An isoleucine on a helix of the target, a bacteriocin immunity protein, sat at the heart of the binding site, where side chains from the second and fifth helices of an 81-residue minibinder converged on it. Every structure and every effect on binding described here came from computation, and none from experiment.

Target sequence: MVNKTEVVNTMQALVSELQKNHAQSETTSYVSETLQKLKKSDGVAFTGSLQLFFNQANIVKISDNIQLNKEEKTLWRKLFAFNSLGNNLWGASL

Starting binder sequence: NLLRRYYNFNRRFLRKYPHLAQQIINQIINDGDEEQIAQQYGEEEEDFGDDEGLSPEVARYLRKFPRFLYLIFSRILAKQQ

Here is the predicted structure of the unmutated complex.
């Protein structure tokens, strides 16, 4: 069971930090776009968008070759902690 | 076998761009992303039998995360075009 408010608040904090340090990175764009989708959605659409983020986010970040600072890493890890609460039916989403 | 196709693609990428491939694998190690990657993609380890010319850590990651590395390397190639 995933708490939408906690997820959105954590991702908003991460976007704020990324915009300070990596404003023009593809990673910042991707997390920002994901945040907007999550805010506008609920139920299955919310869960699906979040699941896609968990599947794609590290691919985007690592291929972008940016270095996150300590606060950004903390928020990144906090976001991924929400994934441990879900069913492992999170395979690749289409 | 999809895992072997991913592994073979990754081996070709590493042979063509050895410094970039090494840098990417080192980034995963240094940033501590391995646990998140294992959580999302599982550990898809299979004996492919071809580790020659590879450092132990590179060989381990090629066998452990063939699909994840394929997605990284293919994304990088797509950006170069």
């Amino acid at each position: 069971m995933v708490n939408k408010t906690e997820v959105v608040n954590t991702m908003q904090a991460l976007v704020s930090e990324l915009q300070k340090n990596h404003a023009q990175s593809e990673t910042t764009s991707y997390v920002s776009e994901t945040l907007q989708k999550l805010k506008k959605s609920d139920g299955v659409a919310f869960t699906g968008s979040l699941q896609l983020f968990f599947n794609q986010a590290n691919i985007v970040k690592i291929s972008d070759n940016i270095q996150l600072n300590k606060e950004e890493k903390t928020l990144w890890r906090k976001l991924f902690a929400f994934n441990s609460l879900g069913n492992n039916l999170w395979g690749a989403s289409l | 076998n999809l895992l072997r196709r991913y592994y073979n693609f990754n081996r070709r990428f590493l042979r063509k761009y050895p410094h970039l491939a090494q840098q990417i694998i080192n980034q995963i190690i240094n940033d501590g992303d391995e646990e998140q990657i294992a959580q999302q993609y599982g550990e898809e380890e299979e004996d492919f039998g071809d580790d020659e010319g590879l450092s132990p850590e590179v060989a381990r990651y090629l066998r452990k995360f063939p699909r994840f590395l394929y997605l990284i390397f293919s994304r990088i190639l797509a950006k170069q075009q």

That isoleucine was I62, which formed a hydrophobic patch with the target's I59. In the starting design, binder Q27 and I28 (helix 2) and F68, L71 and I72 (helix 5) covered the patch. Farther along helix 5, R75 and K79 paired with target E26. Binder D31 and D33 formed salt bridges with target K61, while Q36, Q40 and Y41 of helix 3 supplied hydrogen bonds. Each variant carried one mutation and was compared with the reference, meaning the best design up to that point, initially the starting binder.

Variant R75N altered helix 5 of the binder; predicted affinity decreased relative to the reference. The arginine had formed a salt bridge with target E26 and had both rested against and hydrogen-bonded to target S63. Asparagine kept only the hydrogen bond, which suggested that it was too short to reach the glutamate.

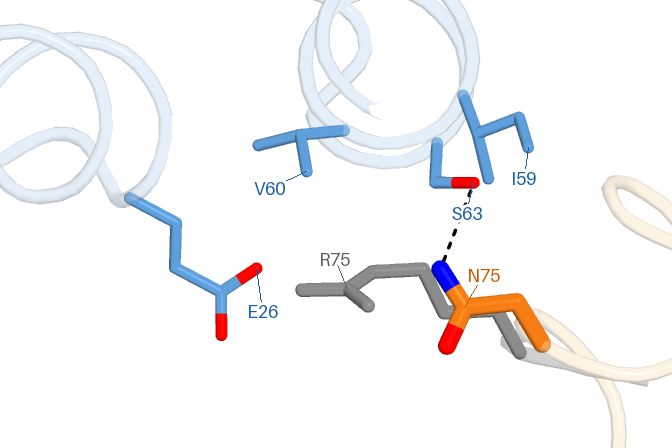
Binder mutation R75N, with the old side chain in gray, the new one in orange, and target E26, I59, V60 and S63 in blue. The close-ups each come from a single predicted structure, whose polar contacts are dashed; the discussion ignores those that don't recur across predictions.

Upon I72V, also in helix 5, the complex was predicted to form far more readily. Isoleucine had lain against target I59 and I62; valine kept both and also met target S63. Valine is likewise branched and nonpolar but one carbon smaller, so it may have let the helix settle more comfortably onto the patch. This variant became the reference.

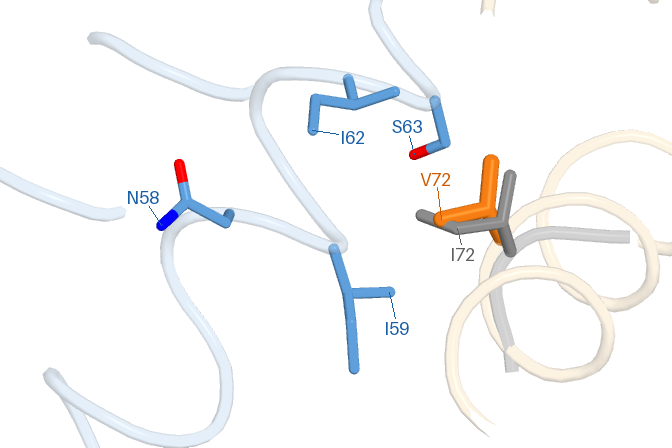
Binder mutation I72V beside target N58, I59, I62 and S63.

Our calculations indicated that I76E, one helical turn farther on, disfavored complex formation. Isoleucine had rested on target S63, and glutamate preserved that contact while adding a hydrogen bond to the serine. The new bond perhaps failed to repay the cost of drawing a charged group partly out of water.

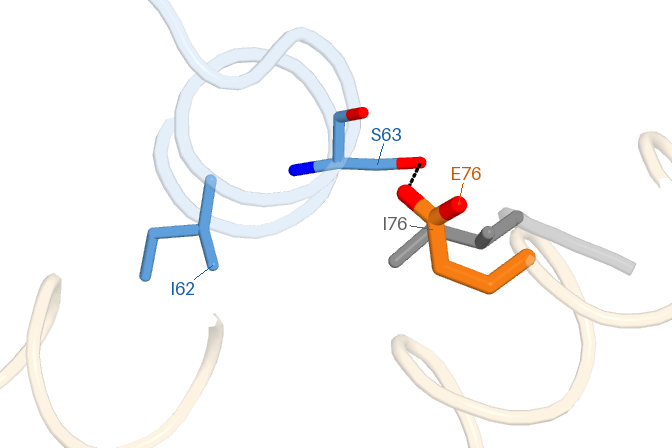
Binder mutation I76E with target I62 and S63.

With R75Y in helix 5, the binder's predicted affinity held roughly steady. Tyrosine traded the salt bridge to target E26 for a hydrogen bond, gave up the hydrogen bond to target S63, and lay across target E26, I59, V60 and S63. Helix 2 gained contacts with target I62, N65 and K73, although binder D31 lost its salt bridge to K73. A long neutral side chain that still reached E26 could apparently stand in for arginine. The reference kept R75.

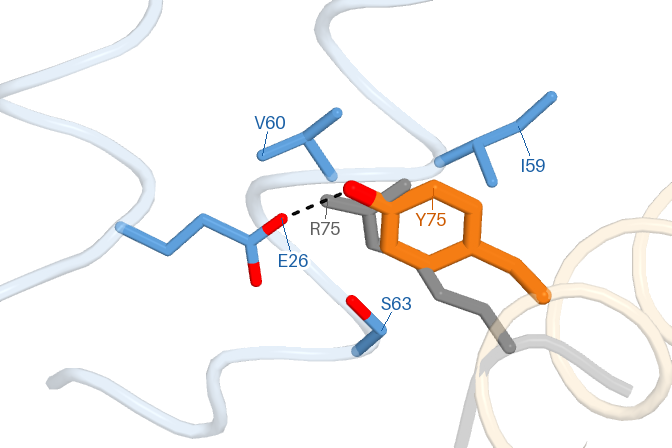
Binder mutation R75Y among target E26, I59, V60 and S63.

Variant V72N placed an amide in helix 5; predicted affinity fell far below that of the reference. Valine had touched target I59, I62 and S63, but the asparagine variant could not be placed on the target with any confidence, so its contacts were unknown. A polar group was probably a poor match for isoleucine side chains, which offer no hydrogen-bond partners.

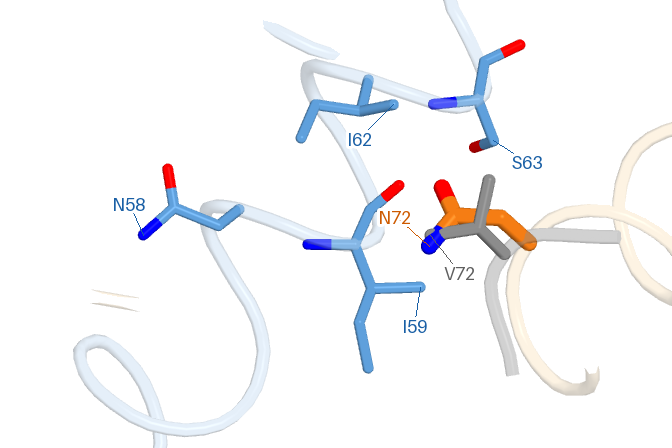
Binder mutation V72N with target N58, I59, I62 and S63.

Upon Q40H in helix 3, the modelled complex formed about as readily as before. Histidine reproduced the glutamine's contact with target F54 and its hydrogen bond to target N83, and also leaned on target N55. Either polar side chain seemed able to fill this role, and the mutation was not carried forward.

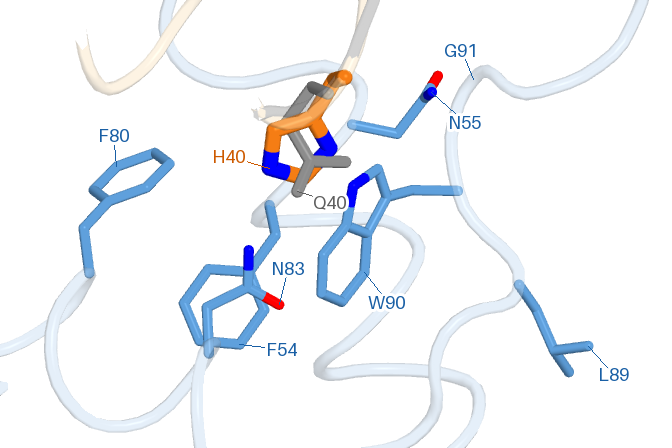
Binder mutation Q40H near target F54, N55, F80 and N83.

The calculations found L62Q, in binder helix 4, essentially neutral toward complex formation. Neither leucine nor glutamine made lasting contact with the target, which probably explained why the change in polarity mattered so little. The leucine stayed.

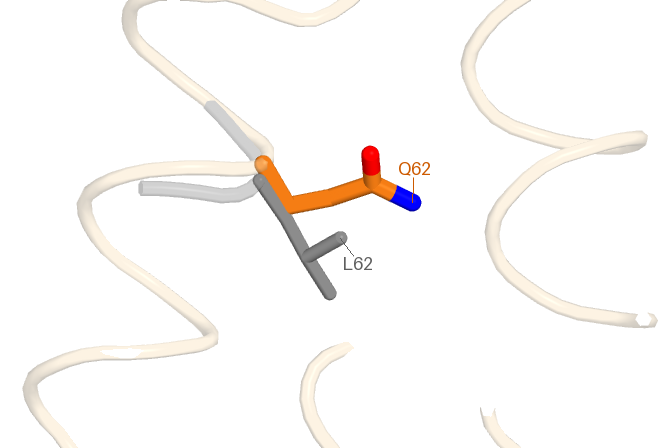
Binder mutation L62Q, with no target residue near enough to be drawn.

When Q36W modified helix 3, the binder's predicted affinity fell sharply. Glutamine had hydrogen-bonded to target N58 and W76 while lying against target F80. Tryptophan retained only the contact with F80. An amide can both donate and accept hydrogen bonds, and a bulky aromatic ring was apparently no substitute for that ability.

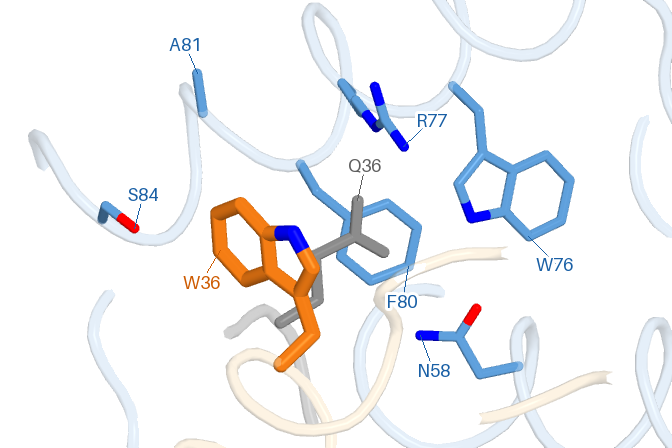
Binder mutation Q36W among target N58, W76, R77 and F80.

Variant K79T shortened a side chain near the end of helix 5; computed affinity decreased relative to the reference. Lysine had made a salt bridge to target E26 and a hydrogen bond to the backbone of target S63, whereas threonine held no persistent contact. New contacts from binder Q27 to target N65 and from binder N30 to target K73 did not appear to make up for the lost reach and charge.

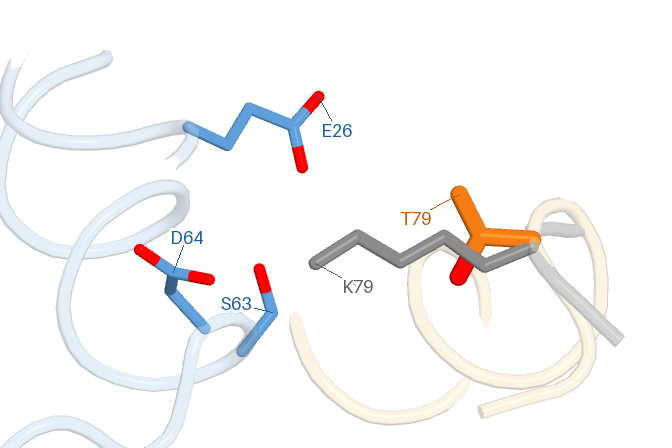
Binder mutation K79T with target E26, S63 and D64.

Upon K79R, the complex was expected to form about as readily as with the reference. Arginine preserved the lysine's bonds to target E26 and the S63 backbone, and added packing against E26 and further hydrogen bonding to S63. A long, positively charged side chain seemed to be what counted, with little to gain from the extras. K79 was retained.

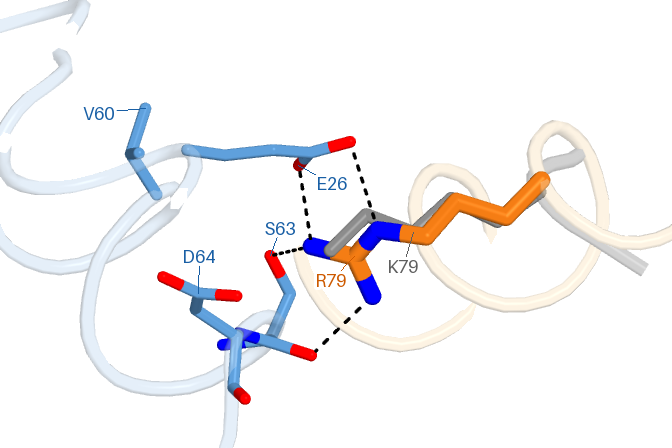
Binder mutation K79R with target E26, V60, S63 and D64.

Our calculations indicated that Y41M in helix 3 worked against complex formation. Tyrosine had hydrogen-bonded to the backbone of target N55, while methionine, which has no hydroxyl, only grazed target L94. The neighboring binder Q40 took up a bond to that backbone but lost its contact with target F54, so the penalty may have reflected both the missing hydroxyl and this rearrangement.

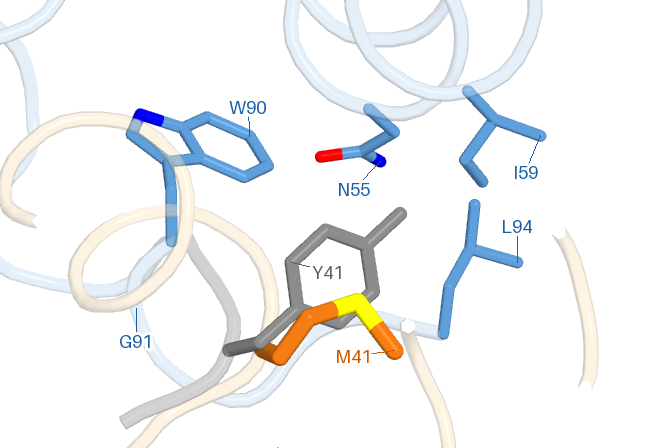
Binder mutation Y41M near target N55, I59, W90 and L94.

R75N was then made in the binder carrying V72, and predicted affinity dropped steeply. Asparagine kept a hydrogen bond to target S63 and touched target I59, but the salt bridge to target E26 disappeared, and neither binder position 75 nor V72 packed against S63 any longer. That added loss at V72 might explain why the mutation cost more here than in the starting design.

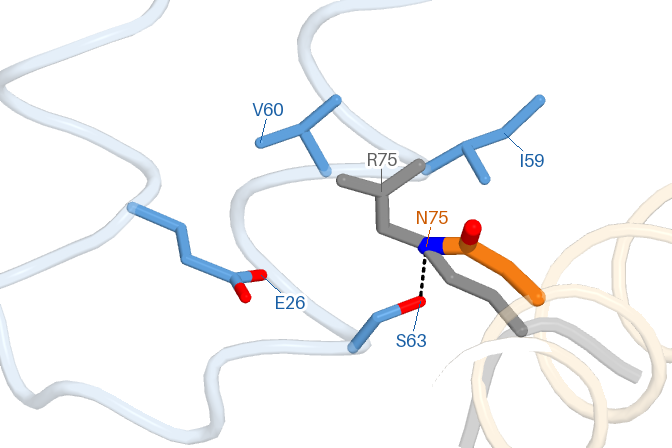
Binder mutation R75N with target E26, I59, V60 and S63.

Variant I76Y put an aromatic ring on helix 5; predicted affinity was lower than that of the reference. Where isoleucine had sat against target S63, tyrosine scarcely met it. Binder R75 gained a contact with target I59, and binder K79 a salt bridge with target D64, without offsetting the loss. Taken with I76E, this suggested a preference for a moderately sized aliphatic side chain.

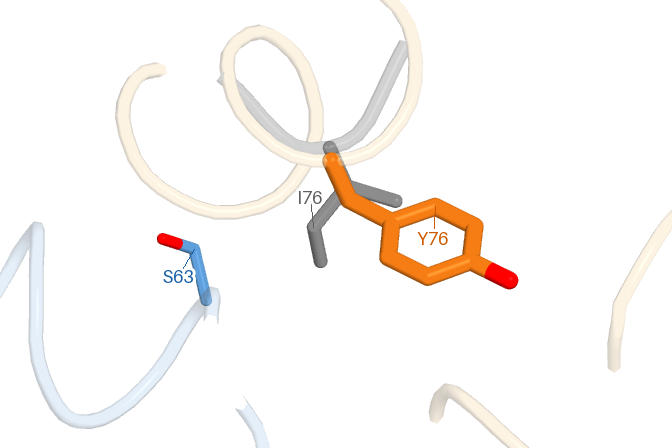
Binder mutation I76Y beside target S63.

Upon I24A in helix 2, the complex was predicted to form more readily. Both isoleucine and alanine only brushed target I62, so the residue's own contacts did not explain the gain. Nearby, however, binder Q27 acquired a hydrogen bond to the backbone of target K61, and the smaller side chain may have allowed helix 2 to sit more favorably. This variant, carrying both A24 and V72, became the reference.

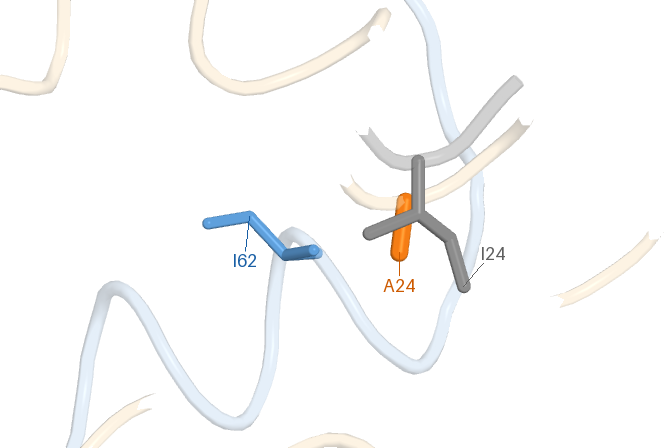
Binder mutation I24A beside target I62.

By our calculations, Q39N in helix 3 was about neutral toward complex formation. Glutamine had skimmed target F80, N83, S84 and N87, and the shorter asparagine skimmed only N83. Such glancing contacts probably contributed little, and the reference was unchanged.

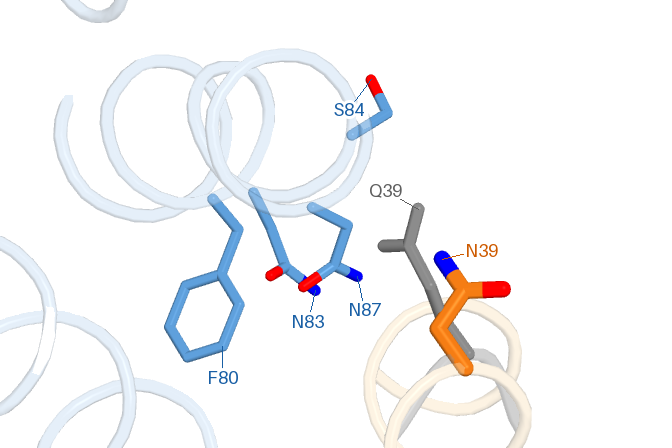
Binder mutation Q39N near target F80, N83, S84 and N87.

D33A removed a negative charge from helix 3, and the binder's computed affinity stayed about level. The aspartate's salt bridge to target K61 gave way to a faint contact between alanine and target N58, and binder D31 lost its salt bridge to target K73. Both pairings appeared dispensable, possibly because D31 still engaged K61. The mutation was not adopted.

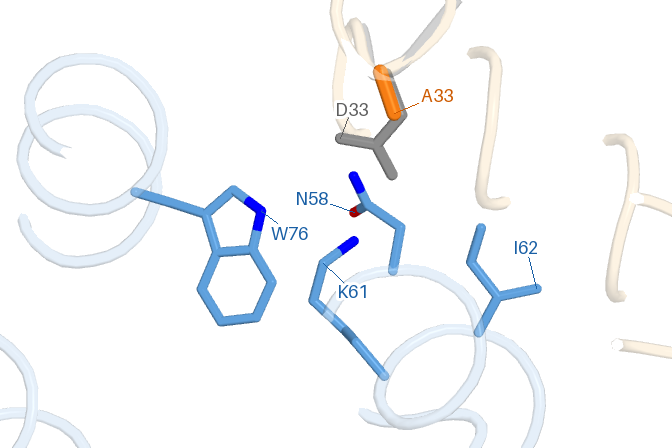
Binder mutation D33A with target N58, K61, I62 and W76.

Variant L71F enlarged a nonpolar side chain in helix 5; predicted affinity roughly matched the reference. Phenylalanine rested on target I59 just as leucine had. This side of the patch seemed to have room for a ring without rewarding it, and L71 remained.

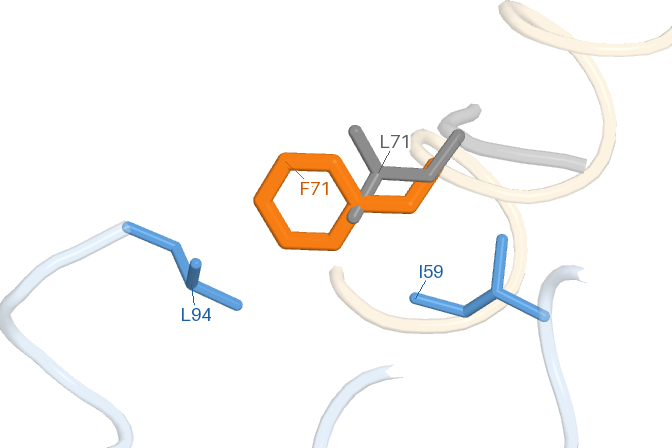
Binder mutation L71F with target I59 and L94.

Upon V72Y, the modelled complex formed far less readily. In the reference, valine touched target I59 and I62. Tyrosine touched these and S63, but the binder shifted on the target. Binder Q27 lost its packing against target I62 and its hydrogen bonds to the backbone of target K61 and I66, while binder D33 and Y41 picked up contacts with target R77 and N55, respectively. The ring was probably too large to fit without displacing helix 2.

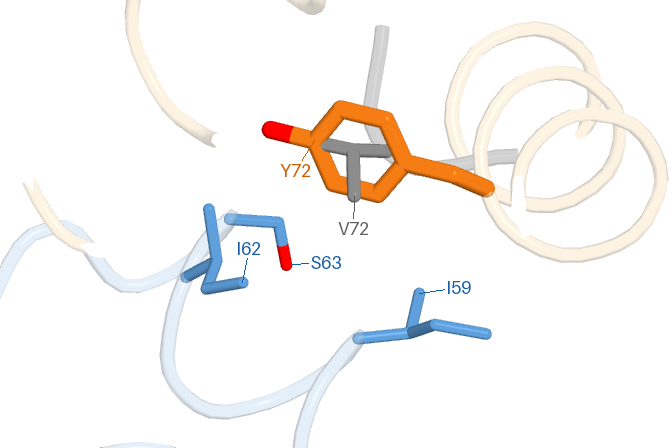
Binder mutation V72Y with target I59, I62 and S63.

Our calculations indicated that D33N in helix 3 made little difference to complex formation. Asparagine replaced the salt bridge to target K61 with a hydrogen bond, and it also touched and hydrogen-bonded to target N58. As with alanine, the result implied that this position did not need a charge. The reference kept D33.

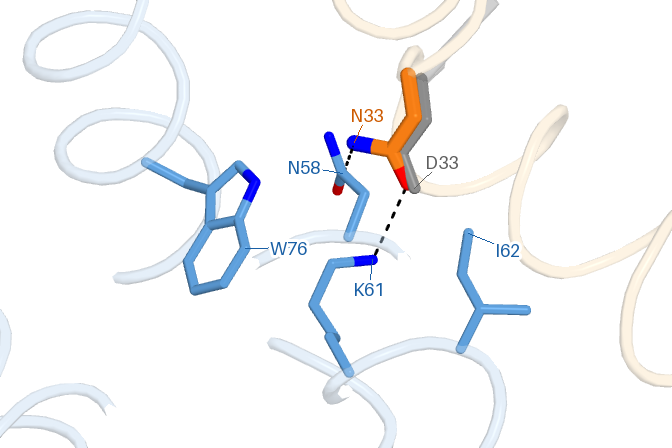
Binder mutation D33N with target N58, K61, I62 and W76.

The best design overall carried I72V and I24A. It was predicted to bind far better than the starting binder, and its interface was modelled with confidence.

Final binder sequence: NLLRRYYNFNRRFLRKYPHLAQQAINQIINDGDEEQIAQQYGEEEEDFGDDEGLSPEVARYLRKFPRFLYLVFSRILAKQQ

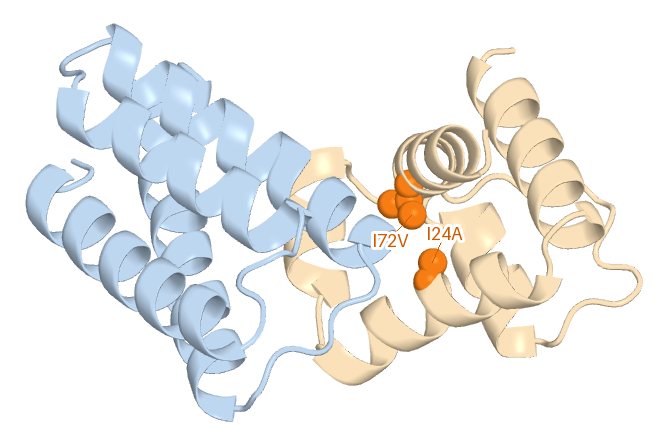
The whole final complex, with the target in pale blue, the binder in pale orange, and the side chains of binder A24 and V72 as orange spheres.

Overall, the predictions favored a binder that covered target I59 and I62 with well-fitted nonpolar side chains. Binder position 72 was especially demanding: valine was much preferred to isoleucine, and both polar asparagine and bulky tyrosine were heavily penalized. Position 71 accepted leucine or phenylalanine, and position 24 did better with alanine than with isoleucine. Binder Q27, I28 and F68 also lined this patch, and D31 paired with target lysines, but none of these was varied.

Around the patch, the predictions favored side chains long enough to reach target E26, namely arginine or tyrosine at binder position 75 and lysine or arginine at 79, along with isoleucine at 76 against target S63. On helix 3 they favored hydrogen-bonding groups: glutamine at 36, glutamine or histidine at 40, and tyrosine at 41. Binder positions 33, 39 and 62 tolerated the substitutions tried. The changes to avoid, by these calculations, were polarity or bulk at 72, short side chains at 75 and 79, an acid or a ring at 76, and replacements that gave up the hydrogen bonds at 36 or 41.